# A Nanobody on the Helix-and-Strand Face of Cytidine Deaminase

The surface covered here joins two kinds of structure. On one side are helices that present acidic side chains, small alanines and a lysine; on the other is a strand whose backbone is open to hydrogen bonding. The target is cytidine deaminase from Eubacteriales, an enzyme that converts cytidine to uridine. The binder is a nanobody, a single antibody domain that makes contact mainly through three loops, CDR1 to CDR3. Structures and outcomes alike are computed; no effect described here has been tested at the bench.

Target sequence: MTPEELIAAARKAQNNSYSPYSQFKVGAALLTDGGNIYTGVNVENASFGLTVCAERVAIFNAISNGEKDFSAIAITGDHKGYTYPCGACLQVLAEFSPQIKILLTDENDNYQEYYLKDLLPQLFSLENQEVNI

Starting nanobody sequence: QVQLQESGGGLVQAGGSLRLSCAASGSTSNIFIMGWYRQAPGKQRELVAAIKDDLTARYANSVKGRFTISRDNAANTVYLQMNSLKPEDTAVYYCNVLQQLTRFLMRLYWGQGTQVTVSS

This is the structural model for those sequences.
């Protein structure tokens, strides 16, 4: 795993964020098993429910280009402190790579590594749903 | 496609120095980051140093003050000057390159590695 390159990729992409409403730029870099890195940025909408986070932009781009297996994603932000993915982004990542490693970064590119389950311990999945009365 | 050729590895006594080189060839436009990783037997591959196209460098704590990374952007070549070598620096050293292919796609390339052995 290459945290320095992945974080730098996310940080570079972050400059292309469309975030006029929150004024918080977020970048993401998604590493495939084949060595391709797909980047994404948050793309906001005046209707907030239509906003797409950086993580989802990255993975949707990768999937639409035929990628299947992802080993890591780095997430950067332009504010102080660590940038955390929301539950919706975690759920979307889990659909394609439930074992994915997530690199959370601060404003100085220090990072913490997590597996997705560490951030979303009760993952919504039909395979994990228990229906008992 | 980028091809990476490492050189400069070998056997050296503790306290000695080595200089590694890695030349990138092929389609080498827009190389953003060049770096060195190492892997000792039974251990995970770890970052040693990385340098961006603006020449900003980062180092692993274990090598700060002893190793210096540099790059020649015109030659697409990265160097690692390794001074005050210790037996724990013994590993296979791998060059890597991060290339910007499109606005949303980058590609990571790895060299084949060069052995560095530091004897006591």
């Amino acid at each position: 795993m290459t945290p320095e390159e992945l974080i730098a990729a996310a940080r570079k992409a972050q400059n292309n964020s469309y975030s006029p409403y929150s004024q918080f730029k977020v970048g993401a870099a998604l590493l495939t098993d084949g060595g391709n890195i797909y980047t994404g940025v948050n793309v906001e909408n005046a209707s907030f429910g239509l906003t797409v986070c950086a993580e989802r932009v990255a993975i949707f781009n990768a999937i639409s280009n035929g990628e299947k297996d992802f080993s890591a994603i780095a997430i950067t932000g332009d504010h102080k402190g660590y940038t955390y993915p929301c539950g919706a982004c975690l759920q979307v990542l889990a659909e394609f790579s439930p074992q994915i490693k997530i690199l959370l970064t601060d404003e100085n590119d220090n990072y913490q590594e997590y597996y997705l389950k560490d951030l979303l311990p009760q993952l919504f999945s039909l395979e994990n749903q228990e229906v008992n009365i | 496609q980028v091809q990476l050729q490492e050189s400069g590895g070998g056997l050296v006594q503790a306290g000695g120095s080595l200089r590694l080189s890695c030349a990138a060839s092929g389609s080498t436009s827009n190389i953003f980051i060049m770096g060195w990783y190492r892997q000792a037997p039974g251990k995970q591959r770890e970052l040693v140093a990385a340098i961006k196209d603006d020449l900003t460098a980062r180092y692993a704590n274990s090598v700060k003050g002893r190793f210096t990374i540099s790059r020649d952007n015109a030659a697409n070549t990265v160097y690692l000057q390794m001074n005050s070598l210790k037996p724990e620096d013994t590993a296979v050293y791998y060059c890597n390159v991060l290339q910007q292919l499109t606005r949303f796609l980058m590609r990571l390339y790895w060299g084949q590695g060069t052995q560095v052995t530091v004897s006591s």

Residues are numbered sequentially along each chain, not by an antibody scheme. In the starting model, the nanobody's CDR3 runs beside the target strand, with backbone hydrogen bonds from Phe104, Met106 and Leu108 to the target's Thr39, Ile37 and Gly35. Phe32 in CDR1 rests on the target's Ala8 and Lys12, while Arg58 in CDR2 forms a salt bridge with its Glu4. Each mutant below is compared with the parent, the best design up to that point.

## Asn96→Ile, Arg103→Pro, Phe104→Met

This triple mutant, with all its replacements in CDR3, has improved predicted binding and becomes the parent. Asn96 hydrogen-bonds to the target's Glu5, whereas Ile96 makes only packing contact with it. Position 103 lies at the margin, and proline keeps just a slight contact with Thr39. Met104 preserves the backbone pairing with Thr39 and adds both a backbone hydrogen bond and side-chain contact to Asn61. Methionine's slimmer, flexible chain may settle there more easily than phenylalanine's ring, though the three effects cannot be separated.

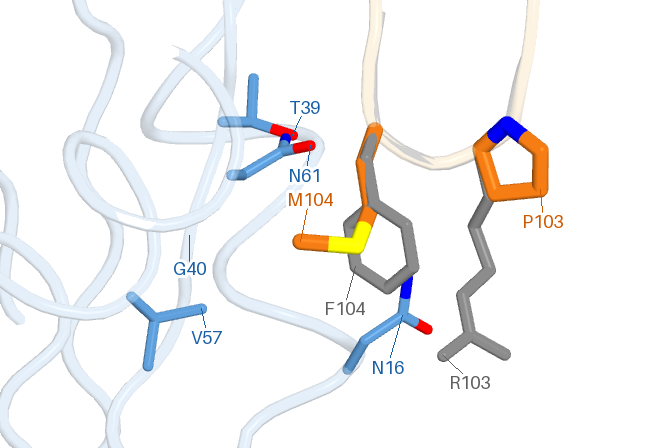
Phe104→Met and Arg103→Pro, with the old side chains in gray, the new ones in orange and the target's Asn16, Thr39, Gly40, Val57 and Asn61 in blue. In every panel, a dashed line is a polar contact in that particular model; the discussion ignores those that don't recur across predictions.

## Phe32→Trp, Leu98→Ile, Leu108→Pro

This mutant is expected to bind far more weakly, so the parent stands. Trp32 keeps the CDR1 contacts with the target's Ala8 and Lys12 and adds Ala9. In CDR3, Ile98 leaves Glu5 for Met1, and Pro108 gives up both its contact with Thr2 and the backbone hydrogen bond with Gly35. A likely contributor is proline's ring, which limits backbone hydrogen bonding. The binder's Ile33, Leu47 and Ile96 also lose their contacts with the acidic helix.

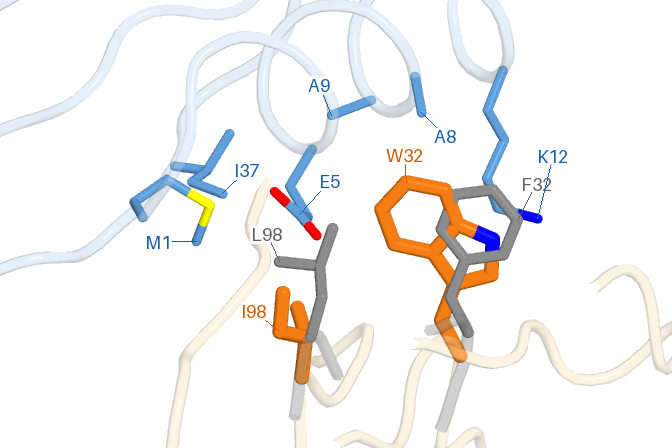
Phe32→Trp and Leu98→Ile, shown with the target's Met1, Glu5, Ala8, Ala9, Lys12 and Ile37.

## Ile33→Trp, Leu108→Pro

Here too the replacements are expected to hurt badly, and the parent is kept. Trp33 in CDR1 covers more of the target than isoleucine did, touching Glu4 and Ala8 as well as Glu5. Pro108 again lacks the backbone bond to Gly35, and this time rests on Met1. Arg58 no longer touches Glu4, and Arg107 loses its hydrogen bond to the backbone of Gly34. The broader aromatic contact apparently does not make up for these losses.

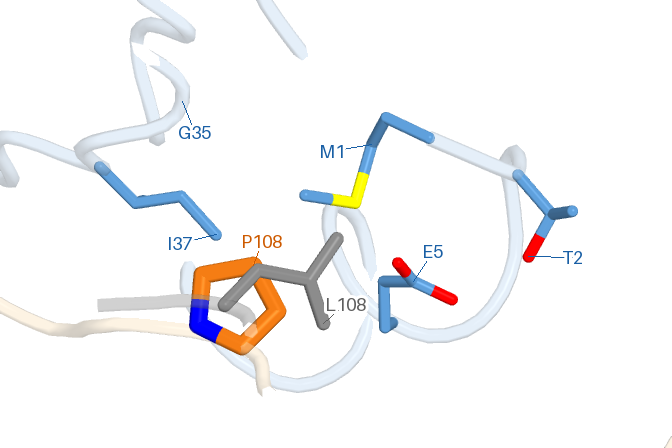
Leu108→Pro, shown with the target's Met1, Thr2, Glu5, Gly35 and Ile37.

## Ile33→Ala, Ala50→Arg, Leu108→Phe

Predicted binding is reduced, though less drastically, and the parent remains. Ala33 is too short to do more than graze the target's Glu5. Arg50, in CDR2, gains a salt bridge with that same glutamate, as its positive charge would suggest. Phe108 retains the Gly35 backbone pairing and the contact with Thr2, and adds Glu5. Against these gains, Tyr37 loses its hydrogen bond to Glu5 and Arg107 its bond to the Gly34 backbone, so the new charge pair may largely replace existing interactions.

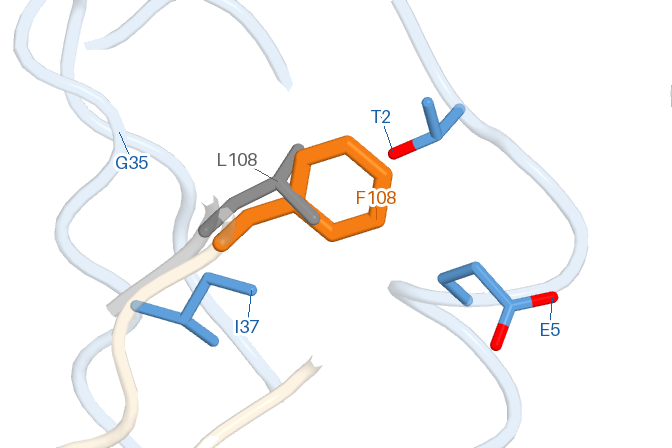
Leu108→Phe, shown with the target's Thr2, Glu5, Gly35 and Ile37.

## Met104→Asn, Arg107→Gln

This pair of CDR3 replacements is expected to reduce affinity strongly; the parent is unchanged. Asn104 still pairs with Thr39 through its backbone but loses everything it had at Asn61. Gln107 only grazes Asn36, where arginine hydrogen-bonds to both that residue and the Gly34 backbone. Glutamine is shorter and uncharged, which may explain the weaker hold. Contacts from Tyr37, Leu47 and Ile96 to the target's glutamates also disappear.

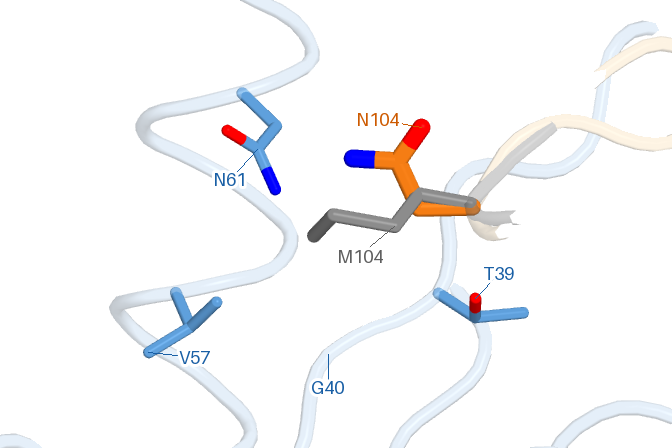
Met104→Asn, shown with the target's Thr39, Gly40, Val57 and Asn61.

## Ile33→Val, Arg58→Lys, Ile96→Thr

Predicted binding is essentially unchanged, and the parent is retained. Val33 still packs against the target's Glu5. Lys58 keeps the contact with Glu4 and forms a salt bridge there, while Thr96 exchanges packing on Glu5 for a hydrogen bond to it. Each replacement preserves a plausible interaction with the acidic helix, which may be why the total hardly moves.

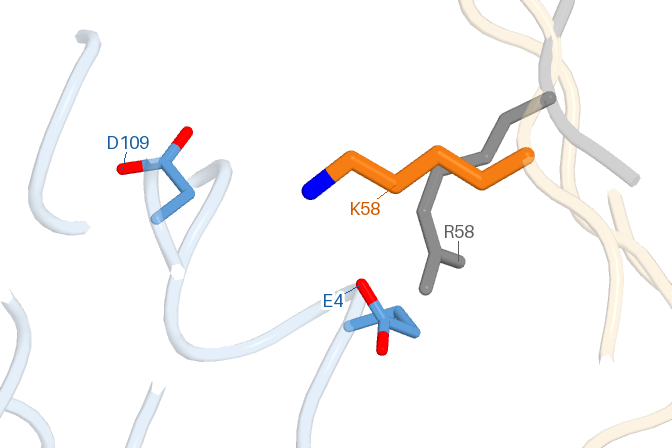
Arg58→Lys, shown with the target's Glu4 and Asp109.

## Ala50→Ile, Met106→Phe

This mutant's predicted binding is improved, and it becomes the new parent. Ile50 in CDR2 now packs against the target's Glu4, where alanine barely reached Glu5. Phe106 in CDR3 keeps the backbone pairing with Ile37 and the contacts with Ala9 and Lys12, and extends to Thr39. The larger side chains plausibly cover more surface. Gln100 also gains a hydrogen bond to Lys12, so the benefit cannot be assigned to one position.

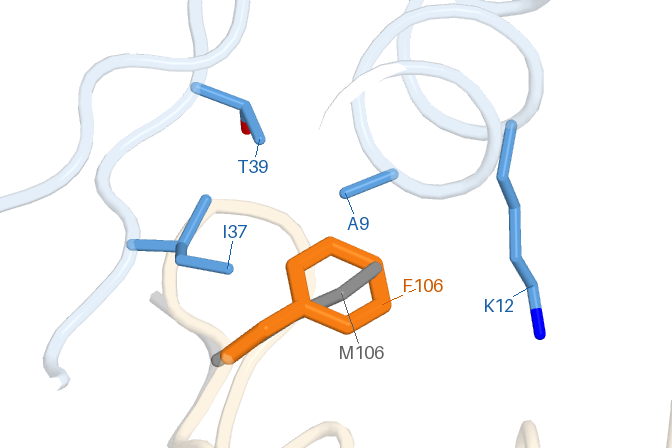
Met106→Phe, shown with the target's Ala9, Lys12, Ile37 and Thr39.

## Phe32→Trp, Asp53→Glu

The double mutant is expected to lose a great deal of affinity, leaving the parent in place. Trp32 touches the target's Ala8 and Ala9 but no longer Lys12. In CDR2, Asp53 has only a marginal contact with Lys12, and Glu53 has no lasting one. The wider change is at Tyr37, which loses its contacts with Thr2 and Glu5, including a hydrogen bond to the latter. Tryptophan's extra bulk may disturb this neighborhood, but the contacts do not prove it.

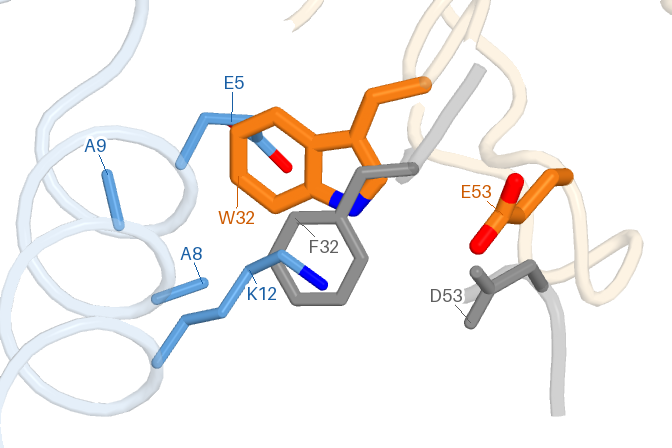
Phe32→Trp and Asp53→Glu, shown with the target's Glu5, Ala8, Ala9 and Lys12.

## Arg58→Gly, Arg107→Glu

Predicted binding is greatly reduced, and the parent carries on. Gly58 has no side chain with which to replace arginine's salt bridge to the target's Glu4. Glu107 reverses the charge in CDR3 and merely brushes Asn36, losing the hydrogen bond that arginine makes. A new salt bridge between the binder's Asp53 and the target's Lys12 evidently does not compensate. Losing two positive charges beside an acidic surface is a reasonable explanation, without showing which loss matters more.

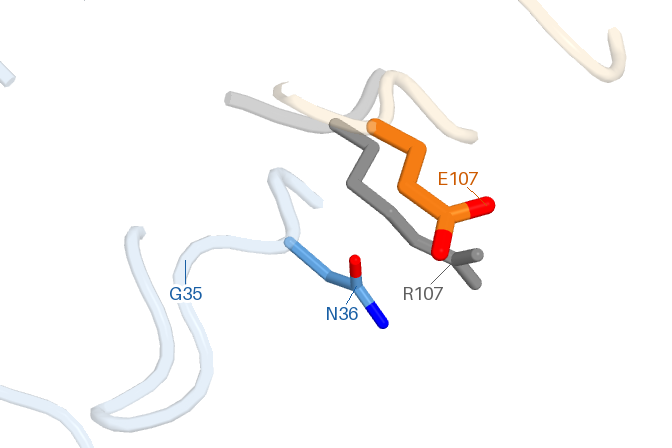
Arg107→Glu, shown with the target's Gly35 and Asn36.

## Ile50→Arg, Leu98→Phe

These replacements are expected to hurt severely, and the parent is not displaced. Arg50 finds no stable partner on the target, whereas isoleucine packs against Glu4. Phe98, larger than leucine, keeps Glu5 and adds Ala9 and Ile37. Yet Ile33, Ile96 and Leu108 each lose a contact with the target's Glu5 or Thr2. The gain at position 98 may come at its neighbors' expense.

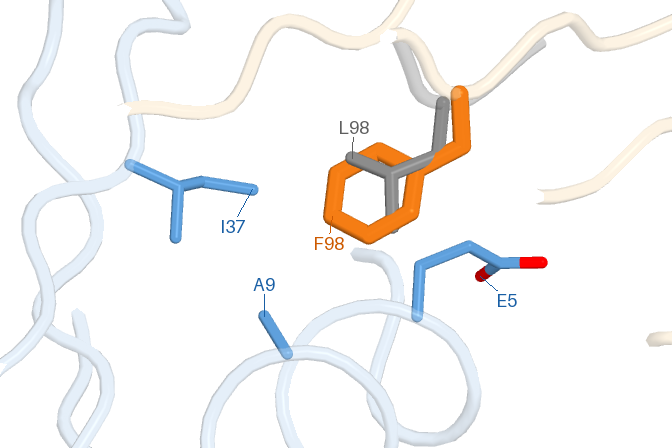
Leu98→Phe, shown with the target's Glu5, Ala9 and Ile37.

## Met104→Thr, Leu105→Val, Arg107→Tyr

This CDR3 mutant is expected to bind much less well, so the parent stays. Thr104 keeps the backbone bonds to Thr39 and Asn61 and exchanges packing on Asn61 for a hydrogen bond. Val105 still touches Tyr38 but not Asn36, consistent with its shorter side chain. Tyr107 packs against Gly35 and Asn36 without arginine's hydrogen bond. Ile96 and Leu108 also lose contacts at Thr2 and Glu5, and the share due to each replacement remains unclear.

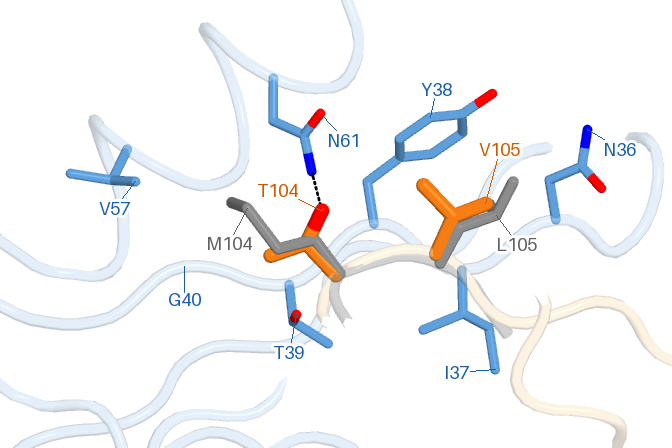
Met104→Thr and Leu105→Val, shown with the target's Asn36, Ile37, Tyr38, Thr39, Gly40, Val57 and Asn61.

## Ile33→Val, Ile50→His

The pair is expected to enhance affinity, and this mutant takes over as the parent. Val33 makes only light contact with the target's Glu5 and Ala8. His50 keeps the packing on Glu4 and adds a hydrogen bond to Glu5, a sensible match between a polar ring and an acidic patch. Arg58 gives up its salt bridge with Glu4, and its side chain instead hydrogen-bonds to the backbone of Asn108 and Asp109.

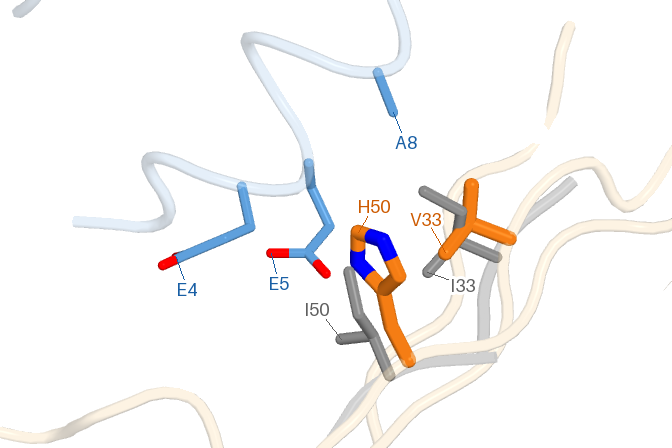
Ile50→His and Ile33→Val, shown with the target's Glu4, Glu5 and Ala8.

## His50→Ala, Met104→Phe, Phe106→Met

Predicted binding falls sharply, and the parent holds. Ala50 is left with a faint contact to the target's Glu5. Phe104 keeps its backbone pairing with Thr39 but loses all contact with Asn61, while Met106 no longer packs on Ile37 or Thr39. Arg58 swings back to the glutamates, forming a salt bridge with Glu5 and leaving Asn108 and Asp109. Smaller side chains at 50 and 106 plausibly cost contact, though the three replacements act together.

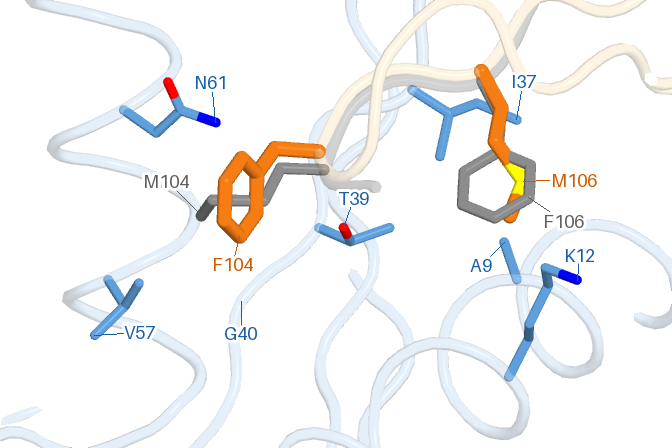
Phe106→Met and Met104→Phe, shown with the target's Ala9, Lys12, Ile37, Thr39, Gly40, Val57 and Asn61.

## Ile96→Ser, Leu105→Met, Phe106→Tyr

This mutant's predicted binding is reduced, and the parent is kept. Ser96 is small and polar, and loses isoleucine's packing on the target's Thr2 and most of that on Glu5. Met105 retains its contacts with Asn36 and Tyr38. Tyr106 remains on Ala9, Ile37 and Thr39 but leaves Lys12. The weaker cover at position 96 may contribute, but the contacts do not single out a cause.

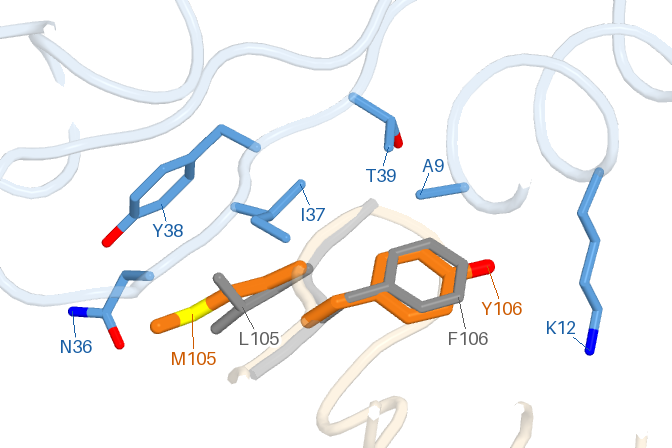
Phe106→Tyr and Leu105→Met, shown with the target's Ala9, Lys12, Asn36, Ile37, Tyr38 and Thr39.

## Leu98→Ile, Leu105→Tyr, Phe106→Met

Once more the replacements are expected to reduce affinity, and the parent is retained. Ile98 holds Glu5 and adds Ile37, while Tyr105 adds a hydrogen bond to Asn36 without losing its packing there or on Tyr38. Met106, however, gives up Lys12 and Thr39, and Leu108 no longer touches Glu5 or Ile37. Methionine's lack of an aromatic ring may explain the narrower contact at 106.

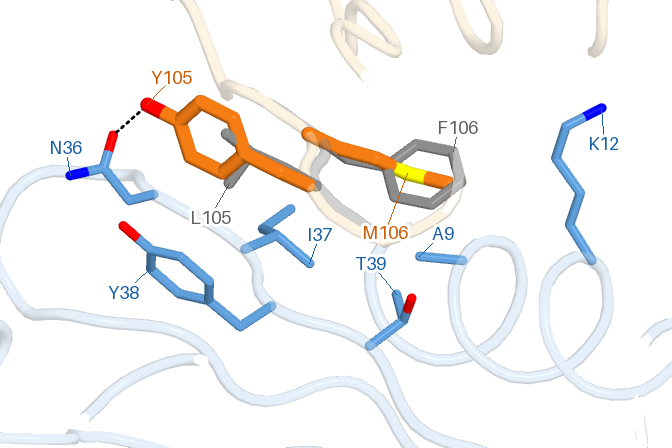
Phe106→Met and Leu105→Tyr, shown with the target's Ala9, Lys12, Asn36, Ile37, Tyr38 and Thr39.

## The resulting design

The best design is the Ile33→Val, Ile50→His mutant. Relative to the starting nanobody it carries Ile33→Val, Ala50→His, Asn96→Ile, Arg103→Pro, Phe104→Met and Met106→Phe, and its predicted binding is greatly improved.

Final nanobody sequence: QVQLQESGGGLVQAGGSLRLSCAASGSTSNIFVMGWYRQAPGKQRELVAHIKDDLTARYANSVKGRFTISRDNAANTVYLQMNSLKPEDTAVYYCIVLQQLTPMLFRLYWGQGTQVTVSS

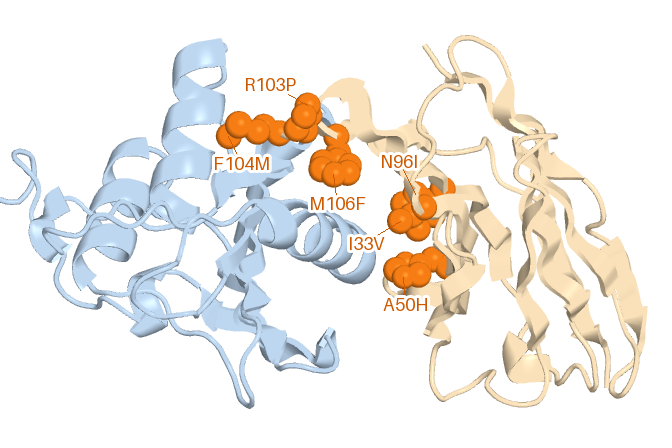
The whole final complex, with the target in pale blue, the binder in pale orange and the side chains that differ from the start as orange spheres.

## What this target wants from a binder

The predictions favor a CDR3 that stays paired with the target strand at Gly35, Ile37 and Thr39. Leucine suits position 108; both proline mutants lose the Gly35 pairing and fare very poorly. At 106, phenylalanine gives broad cover over Ala9, Lys12, Ile37 and Thr39, and mutants with methionine or tyrosine in its place do worse. Methionine at 104 serves the Asn61 side, though threonine keeps many of the same contacts in a mutant that still fails. Leucine at 105 is also favored over the alternatives tried.

Facing Glu4 and Glu5, the predictions favor histidine at 50, with isoleucine next; arginine appears only in weaker mutants, even when it forms a salt bridge. Position 58 wants a positive charge, arginine or lysine, and 107 favors arginine. Isoleucine suits 96, where threonine seems tolerable. Phenylalanine at 32 is preferable to the bulkier tryptophan, and valine is acceptable at 33.

The main things to avoid are proline at 108, loss of positive charge at 58 and 107, and extra bulk at 32. Because every mutant combines replacements, these remain preferences of the model, not isolated effects. A new contact is not enough by itself: several mutants gain one and are still predicted to bind less well.